Designing a minibinder for a DUF5634 family protein

The binder covers a stretch of beta strands and an adjoining loop on its target, a DUF5634 family protein from Bacillales. This surface has a small nonpolar patch, with several glutamates and an arginine nearby.

Target sequence: MEFQSREEVIRDLQKQMPSIMDEFDVEEIGVYEEEGEGNHYYMGYTVRKNGHVYMINTPYVKNDKKELTQAEETWTIQEEEGESKGYRSLNEVFQKINEKTLH

Starting binder, 80 residues: SEPERTFLDFIRESKGVKDRKKAQEVAKKAVEELNKEVRKPENAAEAQALMREMMRNLLRPRGFRIVFLPSGEAAVFPAR

Here is the predicted structure of the unmutated complex.
């Protein structure tokens, strides 16, 4: 289990943005972060696709130095109507988002 | 301004509101209108950032969070 600074995690997320926009035809993307209860922290992306806004993120835990390590390797999709969890990759995330827009 | 008053009225009136979906819809509209005013080019970037942080801090205790996109658009979600 390796800890990273918040800034290192943000940098890693930012490096993937061009690929995410291109591969998944995302209209807009930004870094998402939110403090949780206790030492929990959430990081990922805010995306706009097909006119809808989603927050897609994964959970981290903080240590005493406020460094972050992933608590789980799965993504959560949050939207106006609620959230769904357990996506193992961004491919699965965007497959789900595409299903919502096709229906 | 009128958008500021509308937003503050929602903050004041939403305390203890039971219909969360309706409250979210009102919050969405209030945020959208205030954010349009905040985004006006005559506002300095620092002032825009302060107003956006104020909106976020006022909505959080009411069970809502605001997400701002790189374009400057805002979206309102239920609190986690």
């Amino acid at each position: 289990m390796e800890f990273q600074s918040r800034e290192e995690v943000i940098r890693d997320l930012q490096k993937q943005m061009p690929s995410i926009m291109d591969e998944f035809d995302v209209e807009e993307i930004g870094v998402y972060e939110e403090e949780g209860e206790g030492n929990h922290y959430y990081m990922g992306y805010t995306v706009r696709k097909n006119g809808h806004v989603y927050m897609i993120n994964t959970p981290y835990v903080k240590n005493d130095k406020k460094e972050l390590t992933q608590a789980e390797e799965t993504w959560t999709i949050q939207e106006e109507e609620g959230e769904s969890k357990g996506y193992r990759s961004l491919n699965e995330v965007f497959q789900k988002i595409n299903e919502k827009t096709l229906h | 301004s009128e958008p500021e008053r509308t937003f503050l009225d929602f903050i004041r009136e939403s305390k203890g509101v039971k219909d969360r979906k309706k409250a979210q819809e009102v919050a969405k509209k209030a945020v959208e209108e205030l954010n349009k005013e905040v985004r006006k080019p005559e506002n300095a970037a620092e002032a825009q950032a302060l107003m956006r942080e104020m909106m976020r801090n006022l909505l959080r205790p009411r069970g809502f969070r605001i997400v701002f996109l790189p374009s400057g658009e805002a979206a309102v979600f239920p609190a986690r």

All structures and binding effects described here are computed rather than measured.

At the start, the binder's Val67, Leu69, Ala75 and Phe77 lie over the target's Thr46, Val53 and Met55. Binder Lys28, Arg65 and Glu73 form salt bridges with target Glu80, Glu34 and Arg48, respectively. Each variant is made from the best design so far and compared with it.

Gain, loss or no change from T6V with F77A? A predicted loss, and both are dropped. Binder Thr6, in the first helix, has no stable target contact, whereas Phe77, in the second strand, rests against target Val53, Met55, Gln78 and Glu79. The variant cannot be placed reliably on the target. Removing the aromatic ring is the likelier cause, though the two mutations are not tested separately.

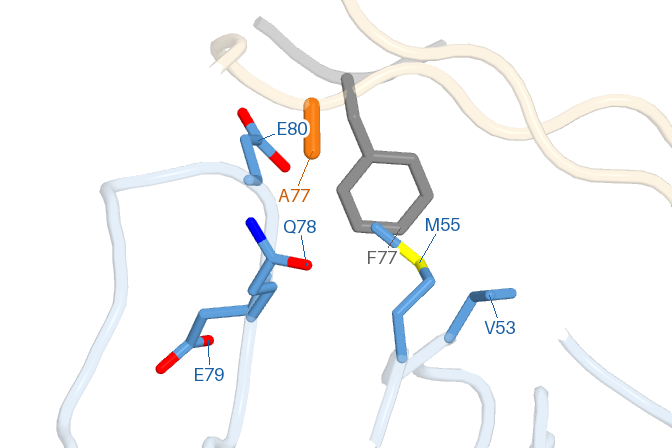
Binder mutation F77A, with the old side chain in gray, the new one in orange, and target Val53, Met55, Gln78, Glu79 and Glu80 in blue. Here and below, any dashes link polar atoms that lie close in one sampled model; the text counts only contacts that most of the models share.

Is P70Y enhancing, neutral or detrimental for affinity? Detrimental, by prediction. Binder Pro70, in the loop between the strands, fits against target Glu28, Ile29 and Gly30. With tyrosine, no convincing binding arrangement emerges. Proline stays, its compact, rigid ring probably suiting this close approach.

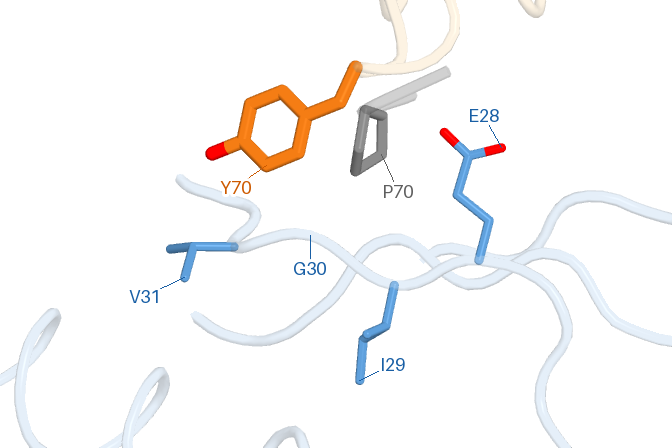
Binder mutation P70Y beside target Glu28, Ile29, Gly30 and Val31.

What happens to binding when the binder carries Q24M and L69G? It is predicted to deteriorate sharply, so neither is kept. Binder Gln24, in the second helix, only grazes target Glu80, but Leu69, in the first strand, nestles among target Glu28, Thr46, Arg48 and Val53. The variant's position on the target is uncertain. Glycine would leave that niche empty, which may matter more than the helix mutation.

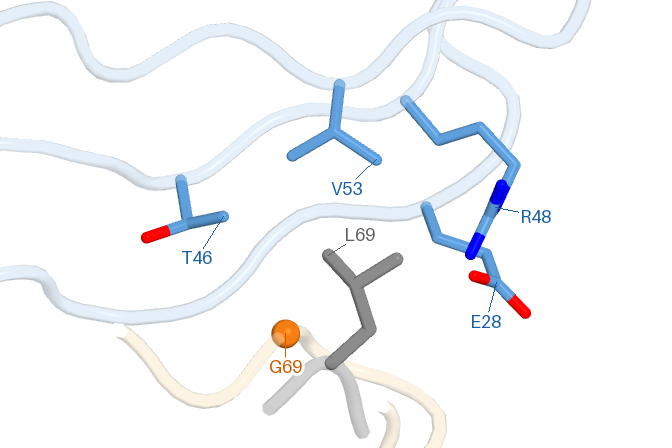
Binder mutation L69G among target Glu28, Thr46, Arg48 and Val53.

Does binding rise after S71N? No, predicted binding falls, and serine stays. In the binder's loop, Ser71 hydrogen-bonds to target Glu28 through both backbone and side chain. Asparagine can also donate hydrogen bonds but may be too long for this geometry, although there is no dependable model of the complex to confirm it.

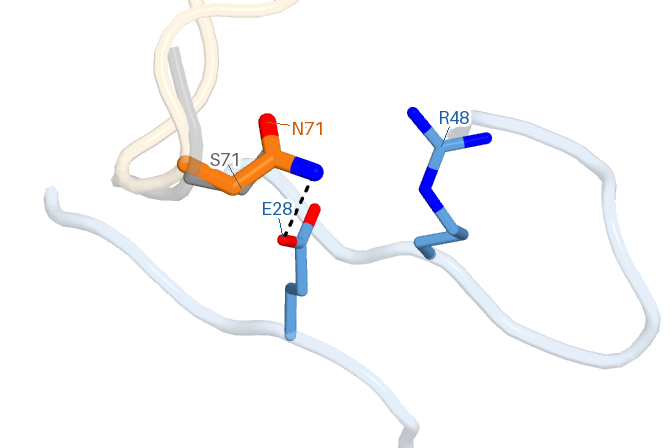
Binder mutation S71N near target Glu28 and Arg48.

Gain, loss or no change from M55S with I66V? A large predicted gain, and both are carried forward. Neither binder position, in the third helix and first strand respectively, makes a lasting target contact before or after. Elsewhere, binder Arg60 gains a salt bridge to target Glu34, binder Leu69 reaches target Val47, and binder Glu73 no longer sits close to the like-charged target Glu28. The smaller side chains may let the fold settle differently, but neither mutation can be credited alone.

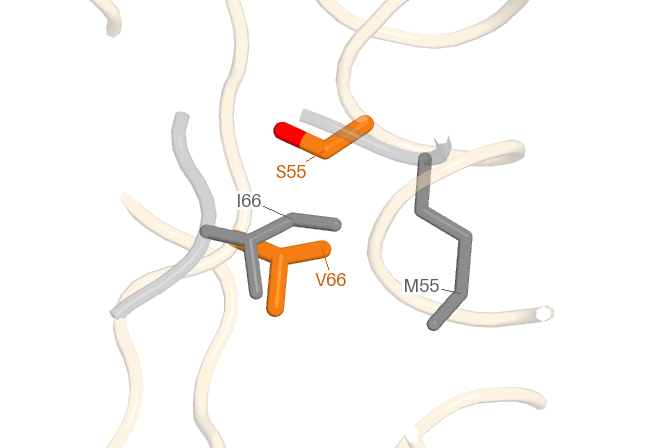
Binder mutations M55S and I66V, with no target residue close enough to draw.

Does F77W enhance affinity, leave it alone or harm it? It is expected to harm it, so phenylalanine stays. Binder Trp77 keeps target Met55, Gln78 and Glu79 but trades Val53 for Glu80, while binder Gln24 loses its hydrogen bond to the backbone of target Glu80. New contacts, including a backbone hydrogen bond from binder Phe68 to target Thr46, apparently do not compensate. The larger ring may fit the nonpolar patch less well.

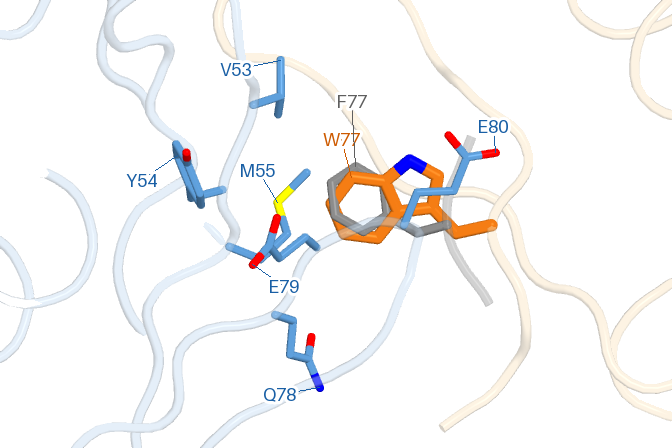
Binder mutation F77W with target Val53, Met55, Gln78, Glu79 and Glu80.

What happens to binding with Q24H and F77W together? It deteriorates in the prediction, and both are discarded. Tryptophan again exchanges target Val53 for Glu80, and binder His24 does not replace glutamine's hydrogen bond. Binder Lys28 also loses its salt bridge to target Glu80, suggesting a looser hold on that loop.

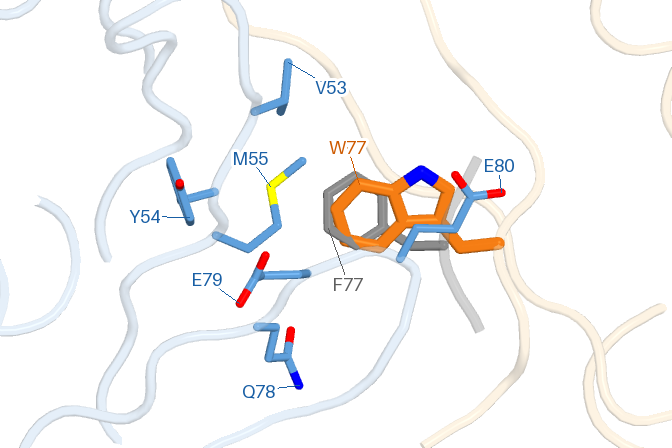
Binder mutation F77W near target Val53, Tyr54, Met55 and Gln78 through Glu80.

Does binding rise after R65K with L69A? No, it is predicted to fall steeply, and neither is kept. In the binder's first strand, Lys65 preserves arginine's salt bridge to target Glu34 but not its close packing. Binder Ala69 only brushes target Glu28, Thr46 and Val53, and no longer reaches Val47 or Arg48. Alanine seems too small for the niche, though lysine may share the blame.

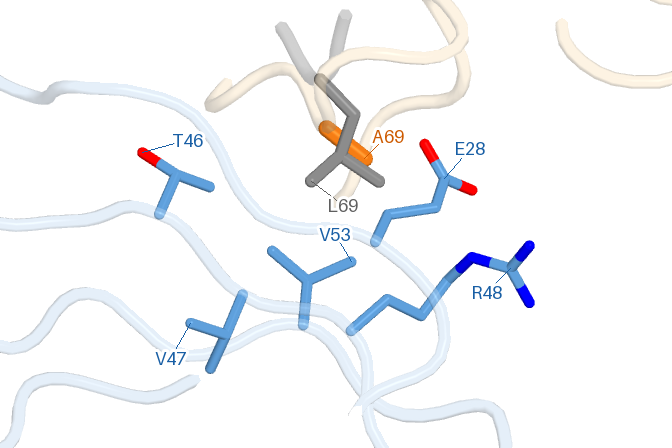
Binder mutation L69A among target Glu28, Thr46, Val47, Arg48 and Val53.

Gain, loss or no change from A79L? A predicted gain, and the mutation joins M55S and I66V in the best design so far. At this loop position near the binder's C-terminus, neither alanine nor leucine consistently touches the target, so the contacts do not explain the improvement.

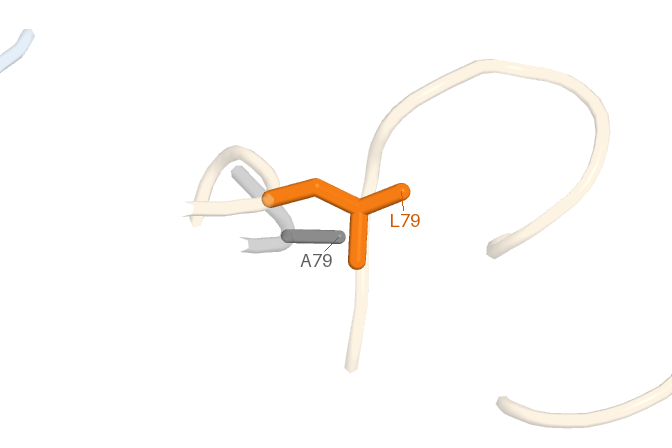
Binder mutation A79L, with no target residue near enough to show.

Is R12K enhancing, neutral or detrimental? About neutral for predicted affinity, and it is not adopted. The swap preserves a positive charge in the binder's first helix, where neither side chain has a steady partner on the target.

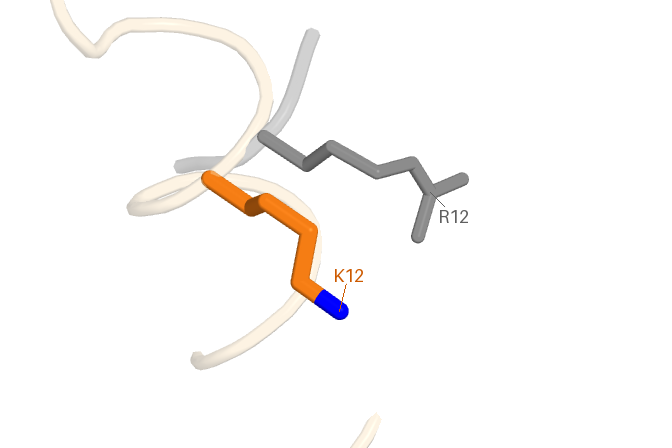
Binder mutation R12K, with no target residue within drawing range.

What happens to binding when the binder carries P78Y? It is expected to weaken, so proline remains. Binder Pro78, in the second strand, sits against target Glu80, which tyrosine hardly meets despite its size. Binder Arg65 switches its hydrogen bond from target Gln78 to Tyr32, and binder Leu69 loses target Val53, suggesting that the disturbance spreads to the other strand.

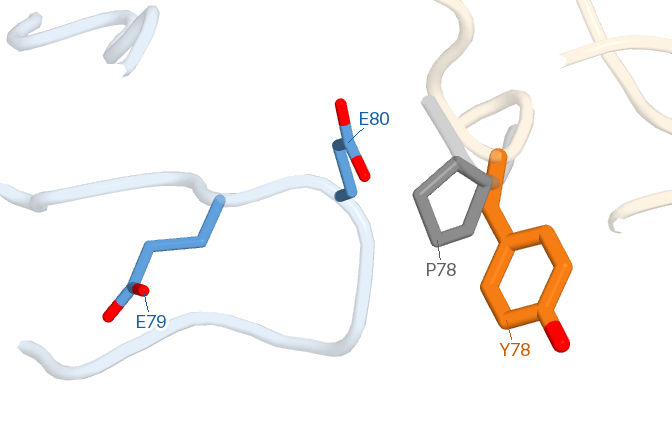
Binder mutation P78Y beside target Glu79 and Glu80.

Does binding rise after P70Q with S71R? No, computed binding falls sharply, and both are rejected. The original binder loop hugs target Glu28 through Gly30 and hydrogen-bonds to Glu28, whereas the variant has no trustworthy placement. Although arginine could attract glutamate, two long, flexible side chains probably spoil the close fit.

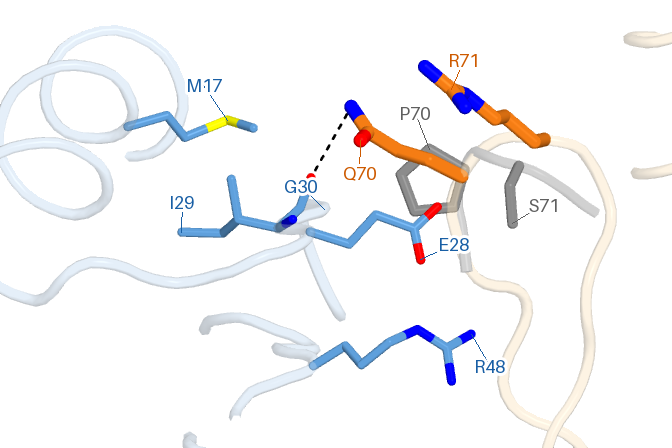
Binder mutations P70Q and S71R with target Met17, Glu28, Ile29, Gly30 and Arg48.

Gain, loss or no change from V67Q with P78Y? A large predicted loss, and neither is retained. Binder Val67, in the first strand, touches target Met55, and binder Pro78 touches target Glu80, but the variant's contacts cannot be read reliably. Since P78Y alone costs less, putting polar glutamine beside the methionine probably adds to the damage.

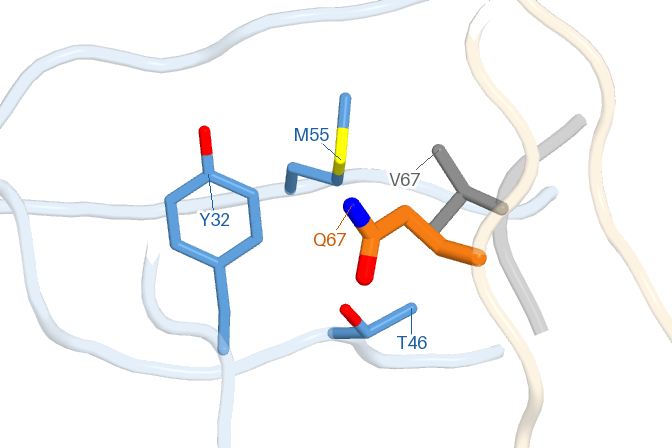
Binder mutation V67Q near target Tyr32, Thr46 and Met55.

With A79L now present, is R65K with L69A enhancing, neutral or detrimental? Strongly detrimental to predicted affinity, and the pair is dropped again. Binder Lys65 keeps only the salt bridge to target Glu34, without arginine's hydrogen bond to target Gln78, and binder Ala69 merely skims the niche. Leucine at binder position 79 does not appear to offset these losses.

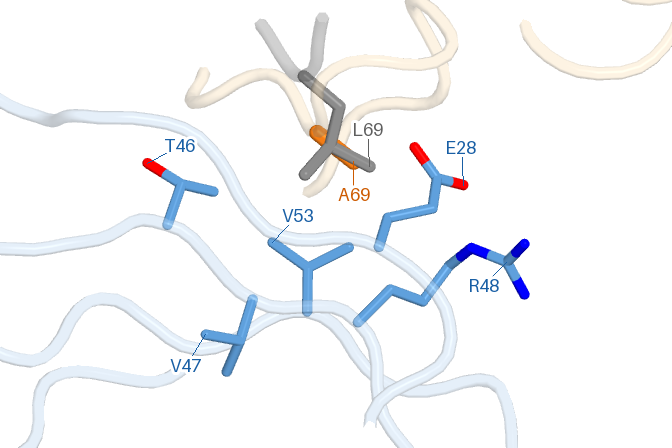
Binder mutation L69A facing target Glu28, Thr46, Val47, Arg48 and Val53.

What happens to binding with R65Q and L69D? It is predicted to stay about level, and the pair is not adopted. The binder, however, sits differently. Its Gln65 meets target Tyr32 and hydrogen-bonds to Thr46, replacing arginine's links to Glu34 and Gln78. Its Asp69 lies outside leucine's niche, lightly touching target Gln14 and Met17. The result therefore does not show that the original niche accepts a negative charge.

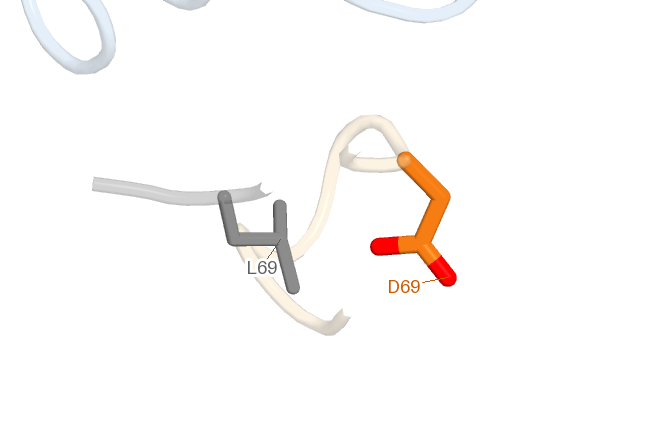
Binder mutation L69D, with the old binder laid onto the new pose and no target residue close enough to draw.

Does binding rise after L69N? No, it is predicted to drop greatly, so leucine stays. The contacts of binder Leu69 with target Glu28, Thr46, Val47, Arg48 and Val53 give way to an uncertain arrangement. Asparagine is roughly leucine's size but polar, so this single mutation suggests that the niche needs nonpolar character.

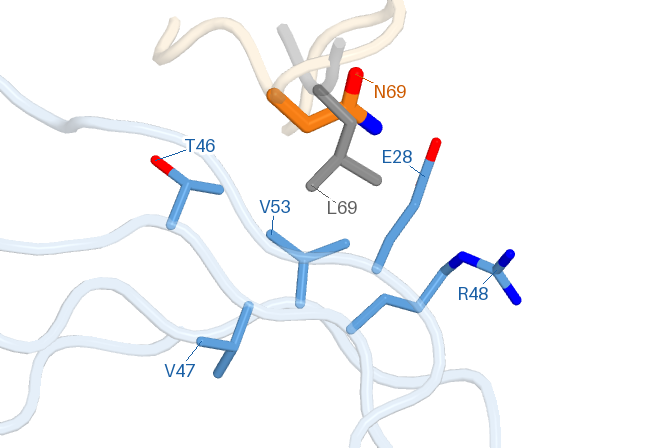
Binder mutation L69N among target Glu28, Thr46, Val47, Arg48 and Val53.

Gain, loss or no change from K28R? Essentially no predicted change, and lysine is retained. In the binder's second helix, Arg28 keeps the salt bridge to target Glu80 but loses lysine's packing against it. Charge may matter more here than exact shape.

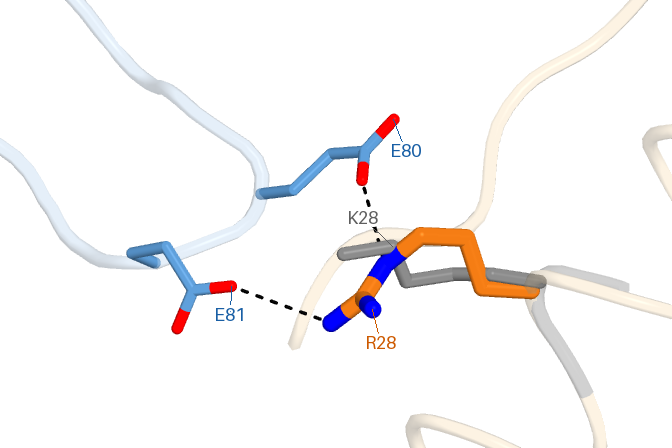
Binder mutation K28R beside target Glu80 and Glu81.

Is E2M with R52K enhancing, neutral or detrimental? Roughly neutral in the prediction, and neither is carried forward. These binder positions, in the first and third helices, lack persistent target contacts with either the old or the new side chains.

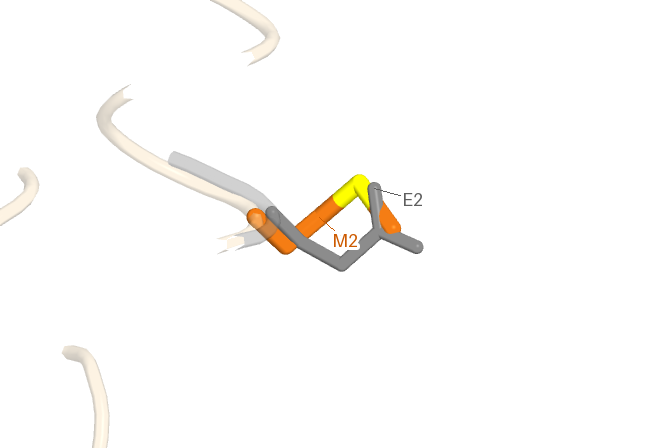
Binder mutation E2M, with no target residue close enough to appear.

The best design overall carries M55S, I66V and A79L. It is predicted to bind far better than the starting design, with moderate confidence in the modelled interface.

Final binder: SEPERTFLDFIRESKGVKDRKKAQEVAKKAVEELNKEVRKPENAAEAQALMREMSRNLLRPRGFRVVFLPSGEAAVFPLR

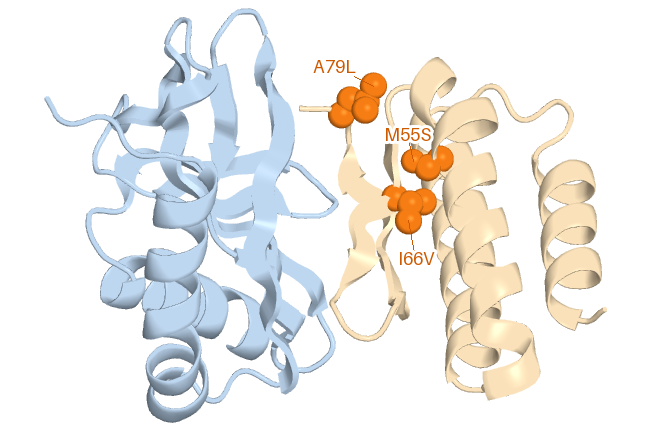
The whole final complex, with the target in pale blue, the binder in pale orange and the side chains that differ from the start as orange spheres.

For this target, the predictions favor a closely fitted nonpolar center on the binder's strands: Leu69 in the niche around target Thr46 and Val53, Phe77 across target Val53 and Met55, and probably Val67 against target Met55. They also favor compact binder residues at the edges, with Pro70 and Ser71 at target Glu28 and Pro78 at target Glu80. Positive binder side chains meet the acidic rim, with lysine or arginine at position 28 facing target Glu80 and Arg65 facing target Glu34.

In this binding arrangement, the predictions argue against small or polar residues at binder position 69, tryptophan and probably alanine at 77, and bulkier replacements at 70, 71 and 78. They favor preserving that contact surface while adjusting positions off it, as with binder Ser55 and Val66 together, and Leu79.